The target was a bacterial CARDB domain-containing protein.

Target sequence: MTTGRLGAVDLSATTNTLVYTVPASTIATVSINVANRNATPIAIRLAHLNGAIGTLGNEDYIEYDFVIPGNETLERTGIVMAATHTIVAYSDTANVSVQVYGWEELT

Starting nanobody, numbered sequentially rather than by an antibody scheme: QVQLVESGGGLVQSGDSLRLSCTASGRISSFDAMGWYRQAPGKRRELVADIYSDGATNYADSVKGRFTISRDNTKDTVYLQMNSLKPEDTAVYYCNADGYTEEDIYWGKGTQVTVSS

Modelled complex:
């Protein structure tokens, strides 16, 4: 059982990036925090997939081109994930920090 | 650039077994997941099974209990053991490897599996 920061990335521009994969025999309840480290607005995408990054489909998005003002953050909470589910993030601009945190429970 | 090479496909009869192999030109331990997809004529490509770096696996409902995915990191190879094959399993089977960004998603050329009644 793991609690706390489960994944973290500094995003490159325009590149879907894996942030977190739920381990075997595990369910996870997570929050996602996105910090815009630019002084200008950016657009981000967040997705919760039932599999690896290559399976990303339109139905997986929980945010799509959501605008975060300069130097502000977005938080999404209460995301329940099964083993092998993933969180994938994207930003149109670099200098965006993404963290996935919460807790994992063995099943 | 990683290359994935499938082998082990062929023509078999209903109820037979086959084992597919997929060998990577690079270290498979560097990927988040590897797996097998299949595509029958006139159908979309669908996930058959995948395996993650920690050993977690997924299977399509249609193959659960019949197929088993495994990996050997020392040989950079992923296997699909296919038992109790049915004509509905007839398809081209593709090996896939997923890294940590969309720039590191790789596919093999595919291997044909044909199951006759």
């Amino acid at each position: 059982m793991t609690t706390g920061r489960l994944g973290a990335v500094d995003l490159s521009a325009t590149t879907n990036t894996l942030v977190y994969t739920v381990p075997a025999s595990t369910i996870a309840t997570v929050s996602i925090n996105v910090a815009n480290r630019n002084a200008t607005p950016i657009a981000i995408r967040l997705a919760h997939l039932n599999g690896a990054i290559g399976t990303l489909g339109n139905e997986d998005y929980i945010e799509y081109d959501f605008v975060i003002p300069g130097n502000e953050t977005l938080e999404r909470t209460g995301i329940v994930m099964a083993a092998t589910h993933t969180i994938v993030a994207y930003s149109d601009t670099a200098n965006v920090s993404v963290q996935v945190y919460g807790w994992e429970e063995l099943t | 650039q990683v290359q994935l090479v499938e082998s082990g496909g062929g023509l078999v009869q209903s109820g037979d077994s086959l084992r597919l192999s997929c060998t990577a030109s690079g270290r498979i331990s560097s990927f988040d997941a590897m797996g097998w997809y299949r595509q029958a004529p006139g159908k979309r490509r669908e996930l058959v099974a995948d395996i993650y770096s920690d050993g977690a696996t997924n299977y399509a409902d249609s193959v659960k209990g019949r197929f088993t995915i495994s990996r050997d990191n020392t040989k950079d190879t992923v296997y699909l053991q296919m038992n109790s094959l049915k004509p509905e399993d007839t398809a081209v089977y593709y090996c896939n490897a997923d890294g940590y960004t969309e720039e590191d998603i790789y596919w093999g050329k595919g291997t044909q599996v044909t199951v006759s009644s």

Every structure and binding outcome described here was computed, not measured.

The first step made T57M/G99I in the binder. T57, in CDR2, had no consistent contact with the target, and G99, in CDR3, only grazed target L18 and I53. The variant's predicted hold on the target was far weaker, and the starting design remained the baseline. No reliable pose emerged. Isoleucine may have distorted a loop that needed glycine's flexibility, but neither mutation was tested alone.

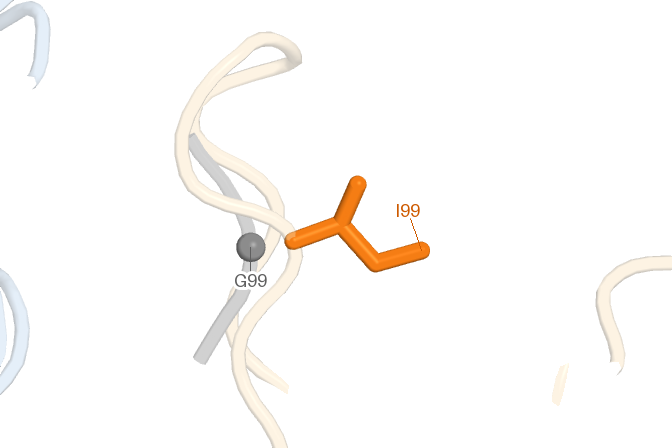
G99I overlaid on the earlier pose, with the old side chain gray and the new one orange; target residues, blue in other close-ups, are too distant to appear. In every panel, a dashed line is a polar contact in that particular model; the text counts only contacts that most of the models share.

I105V shortened a CDR3 side chain that rested against target I53 and G54. Predicted affinity was reduced, and I105 stayed. Valine reached only G54, and binder N58 and E103 lost their respective contacts with target T84 and T15, suggesting that the binder had settled differently.

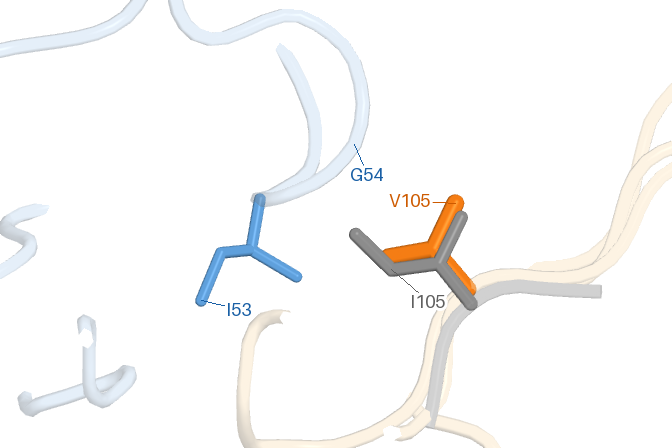
I105V with target I53 and G54.

D98N replaced an acid with an amide where CDR3 lay against target A52 and I53. The modelled interaction became stronger, and D98N entered the baseline. Asparagine kept both contacts and added a hydrogen bond to the backbone of target G54. A neutral group able to donate hydrogen bonds probably suited this uncharged loop better than a carboxylate.

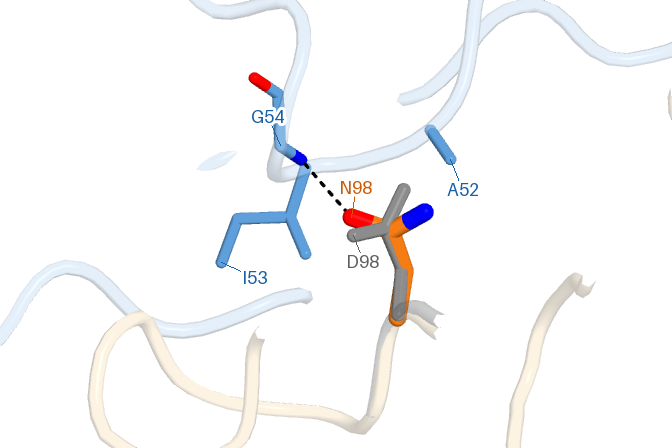
D98N with target A52, I53 and G54.

N58F/I105A changed a CDR2 residue that touched and hydrogen-bonded to target T84, along with the isoleucine against target I53 and G54. Calculations indicated that the pair strongly disfavored complex formation, and it was dropped. F58 only brushed target N50 and T84, and A105 had no lasting contact. New contacts elsewhere, with target P23, G51 and T55, apparently could not compensate.

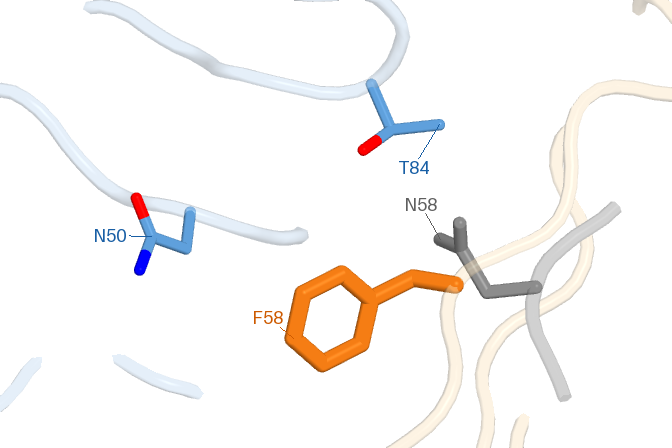
N58F with target N50 and T84.

E102K reversed the charge of a CDR3 residue that lay against target T15 and N16 and hydrogen-bonded to both the backbone and side chain of N16. The binder's computed hold was much weaker, so E102 stayed. The variant could not be placed reliably. Lysine cannot accept hydrogen bonds through its side chain, which may have undone the network around target N16.

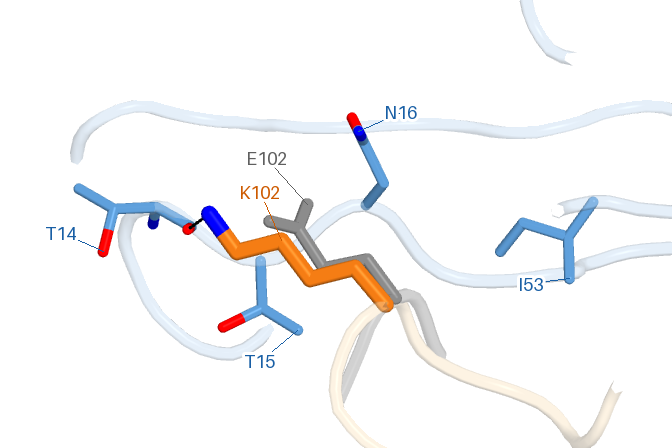
E102K with target T14, T15, N16 and I53.

The next step took I105A alone, trimming the side chain that met target I53 and G54. Predicted affinity fell sharply, and the mutation was rejected. There was no dependable pose to inspect, but a methyl group was probably too small to support CDR3 against this loop.

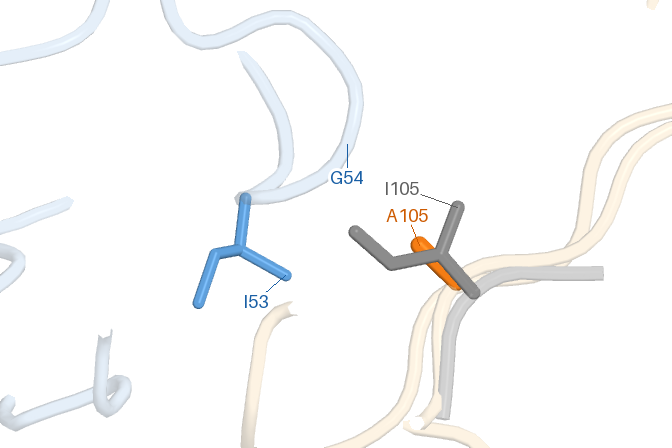
I105A with target I53 and G54.

D54E lengthened a CDR2 acid that hydrogen-bonded to the backbone of target A24. Relative to the baseline, the modelled interaction was weaker, and D54 was kept. Glutamate lay against target P23 and lacked the bond. Since the charge was the same, the carboxylate's placement seemed to be what mattered.

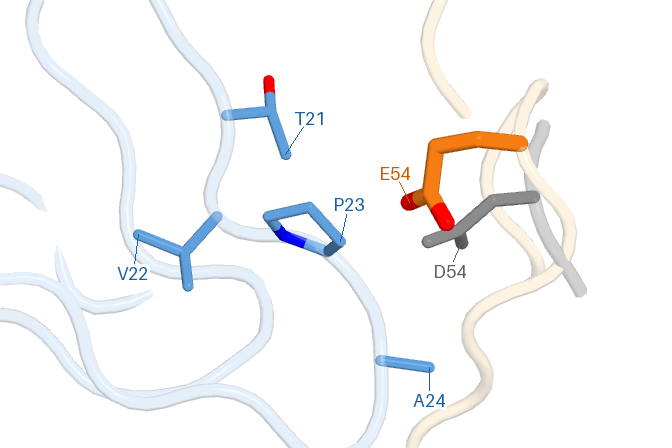
D54E with target T21, V22, P23 and A24.

A56Y put a ring in place of the CDR2 methyl group touching target A24. In the calculations it strongly disfavored complex formation, and it was discarded. Tyrosine contacted target A24 and T84, but binder Y52 lost its contacts with target T21 and A52, including a hydrogen bond. The added bulk likely crowded that neighbor out of position.

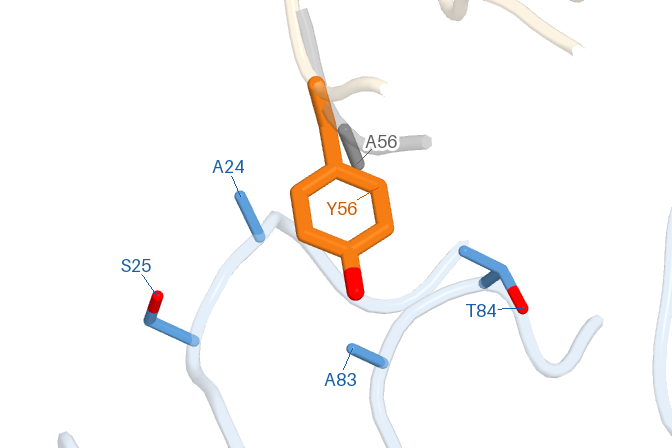
A56Y with target A24, S25, A83 and T84.

Y52L replaced the CDR2 ring that spanned target T21, A52 and T84 and hydrogen-bonded to the backbone of target A52. The variant was predicted to hold the target less firmly, and Y52 stayed. Leucine reached only T84, and binder N58 lost its hydrogen bond to that threonine. A branched side chain apparently could not cover the same surface as a flat ring.

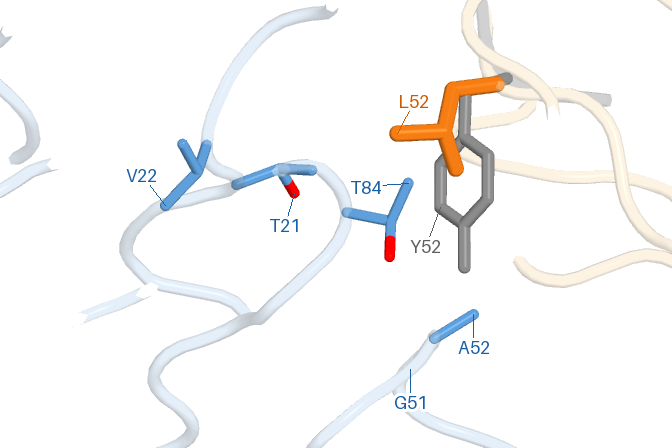
Y52L with target T21, V22, G51, A52 and T84.

D54N/Y100F altered the acid bonded to target A24 and a CDR3 tyrosine that lay against target L18 and paired with it backbone to backbone. Computed affinity was reduced, and neither mutation was kept. F100 preserved both interactions, whereas N54 moved its bond to the backbone of target V22 and touched P23. That pointed toward position 54 as the cause without isolating it.

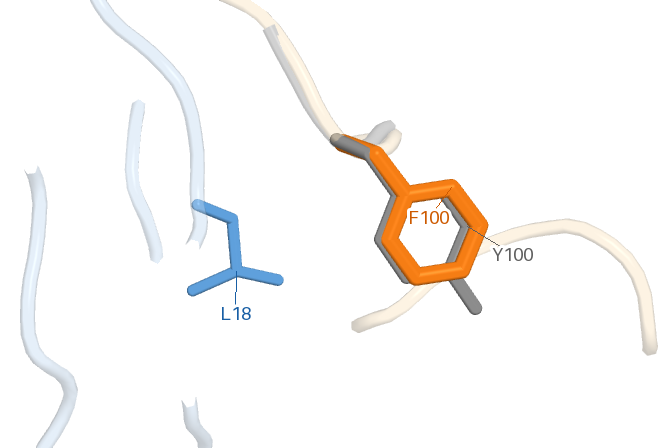
Y100F with target L18.

Y52A/A56Q removed the ring contacting target T21, A52 and T84 and enlarged the residue beside target A24. The predicted interaction was far weaker than that of the baseline, which stood. No trustworthy pose was found. Both the missing ring and the added bulk were plausible causes, given the earlier single mutations.

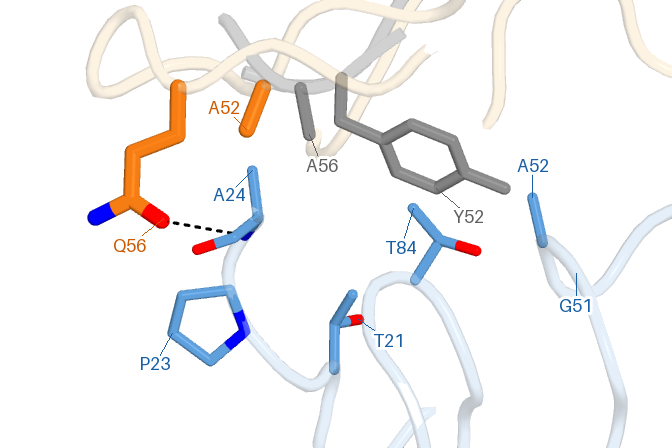
Y52A/A56Q with target residues including T21, A24, A52 and T84.

D32Y changed a CDR1 acid that touched target L18 and hydrogen-bonded to target T21. Calculations indicated that it favored complex formation, and it joined D98N in the baseline. Tyrosine spread across target L18, T21, A52 and I53 and hydrogen-bonded to the I53 backbone, although binder Y52 no longer lay against target A52. The gain probably came from covering a largely nonpolar patch while still satisfying a polar group.

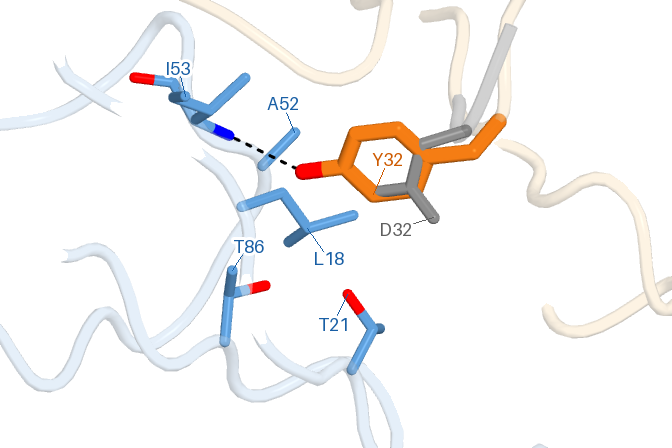
D32Y with target L18, T21, A52, I53 and T86.

A33S added a hydroxyl to a CDR1 residue in marginal contact with target A52. The binder's predicted hold was weaker, and A33 was retained. Serine made the same glancing contact, while binder Y32 lost touch with target T21. The neighboring ring may have shifted, but the contacts offered no firm explanation.

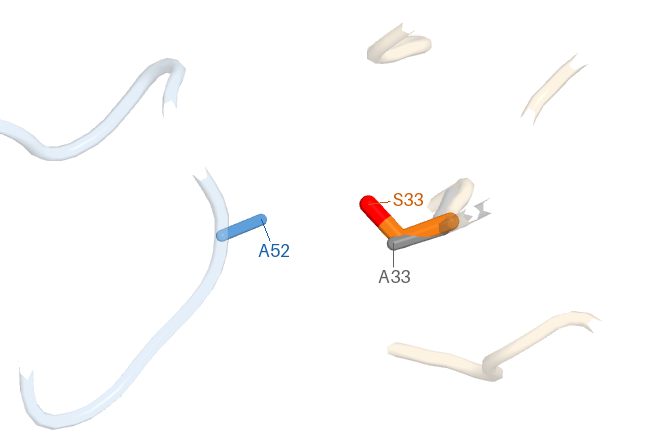
A33S with target A52.

D54P put proline in place of the aspartate bonded to the backbone of target A24. Modelled affinity was greatly reduced, and the baseline stood. Proline made no persistent contact, and the hydrogen bond from binder N58 to target T84 also disappeared, suggesting that the constrained backbone had disturbed more of CDR2.

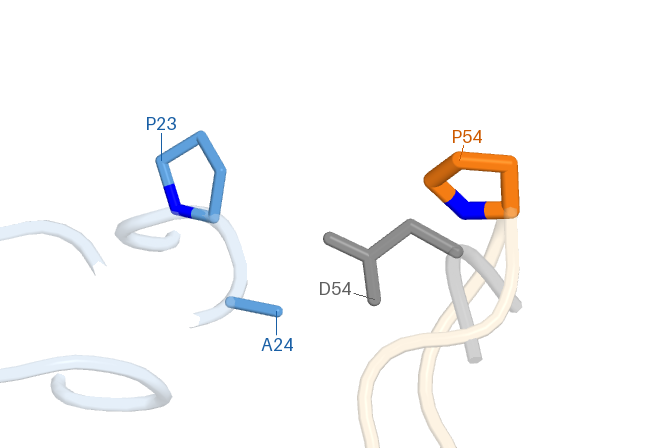
D54P with target P23 and A24.

Y32R/Y100Q replaced two binder rings: Y32, which covered target L18, T21, A52 and I53, and Y100, whose backbone paired with target L18. The computed interaction was far weaker, so both tyrosines stayed. R32 kept only the L18 contact, while Q100 preserved the pairing and added a bond to the L18 backbone. The loss of Y32's coverage and hydrogen bond seemed the likelier cause, though the mutations were not separated.

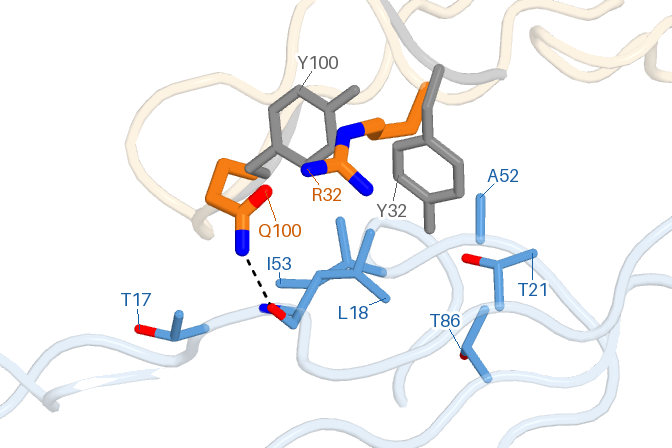
Y32R/Y100Q with target residues including L18, T21, A52 and I53.

N98L substituted a hydrocarbon for the amide that touched target A52 and I53 and bonded to the backbone of target G54. It was calculated to strongly disfavor complex formation, and N98 stayed. The variant had no convincing pose. Together with the aspartate result, this suggested a need for a side chain both neutral and polar.

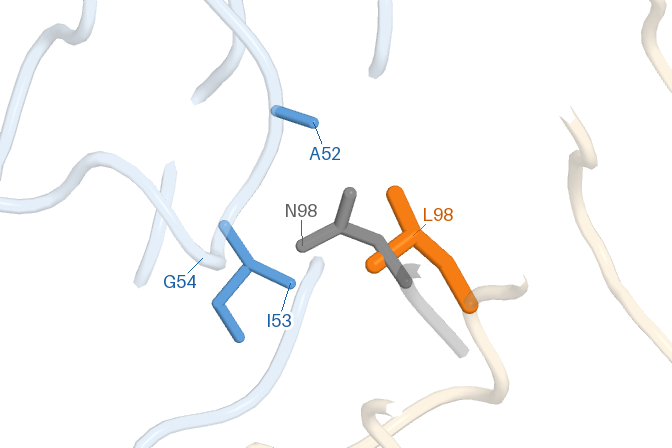
N98L with target A52, I53 and G54.

Y52F/I105V trimmed two binder residues. Y52 touched target T21 and T84 and bonded to the backbone of target A52, while I105 met target I53 and G54. The variant's predicted hold was stronger, and both mutations entered the baseline. F52 kept both threonine contacts without the bond, V105 touched only G54, and binder Y32 lost contact with target T21. These losses did not explain the gain, particularly as I105V alone had hurt the starting design.

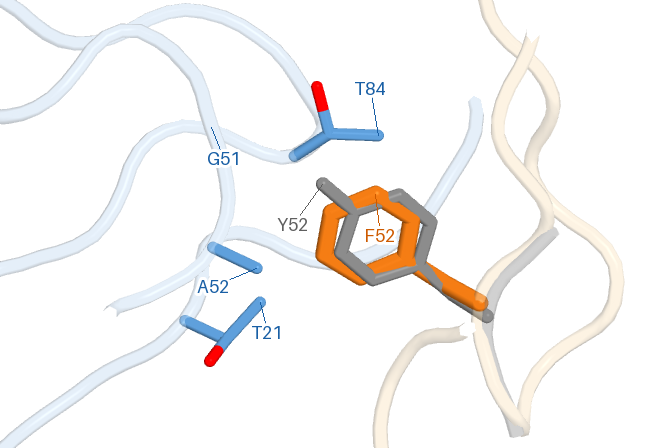
Y52F with target T21, G51, A52 and T84.

N58D placed a charge on the CDR2 residue that touched and hydrogen-bonded to target T84. Expected affinity was reduced, and N58 was kept. Aspartate only skimmed target N50 and T84, as phenylalanine had. Neither side chain can ordinarily donate a hydrogen bond, which may have been the amide's role.

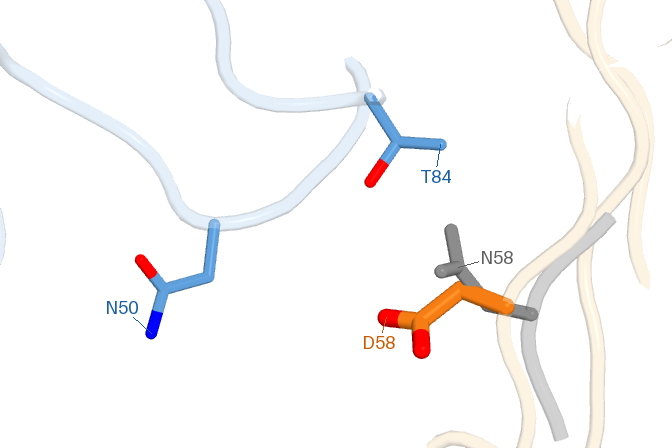
N58D with target N50 and T84.

F52Y restored the hydroxyl on the ring against target T21 and T84, leaving binder V105 in place. Relative to the baseline, the modelled interaction was weaker, so F52 stayed. The bond to the backbone of target A52 returned, but perhaps did not repay the cost of stripping water from the hydroxyl. This step isolated a preference for phenylalanine in this background, while any benefit from V105 remained unproven.

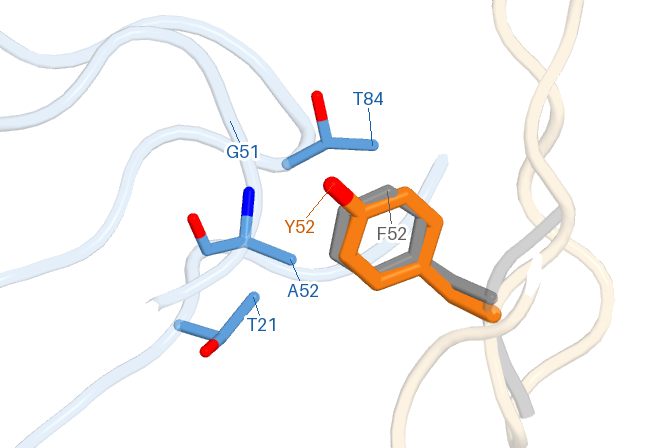
F52Y with target T21, G51, A52 and T84.

The best design overall was D32Y/Y52F/D98N/I105V. It was predicted to bind far better than the start, with a confidently modelled interface.

Final sequence: QVQLVESGGGLVQSGDSLRLSCTASGRISSFYAMGWYRQAPGKRRELVADIFSDGATNYADSVKGRFTISRDNTKDTVYLQMNSLKPEDTAVYYCNANGYTEEDVYWGKGTQVTVSS

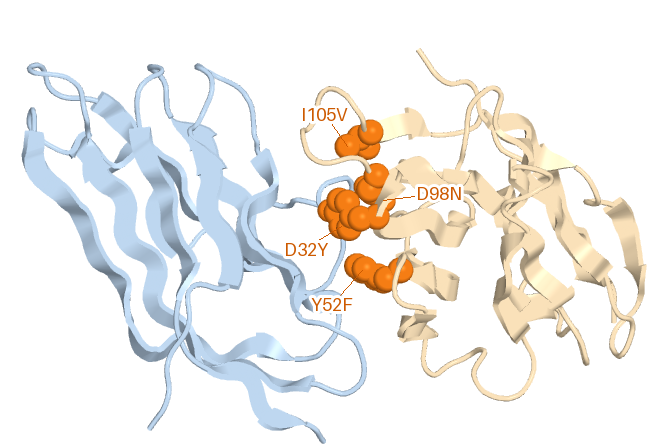
The final complex, with the target pale blue, the binder pale orange and the side chains of D32Y/Y52F/D98N/I105V as orange spheres.

The predictions favored a binder that met the target's A52 to G54 loop and nearby strands with uncharged side chains. That meant tyrosine at binder position 32 to bridge target L18 and I53, phenylalanine at 52 against target T21 and T84, and asparagine at 98 to bond to the target G54 backbone. Position 105 called for a branched nonpolar residue, with the choice between isoleucine and valine unsettled. Around these, the models favored closely fitted hydrogen bonds: binder D54 to the target A24 backbone, binder N58 to target T84, binder E102 to target N16, and the backbone of binder Y100 to target L18.

The predictions argued against bulk at binder position 56, serine at 33, leucine at 52, alanine at 105 and lysine at 102. They also disfavored a longer acid or proline at 54, an acid at 58, and either an acid or leucine at 98. T57M/G99I fared badly as a pair. An extra contact or hydrogen bond was no guarantee of better predicted binding, and appeared to help only where the side chain's size and polarity also suited the site.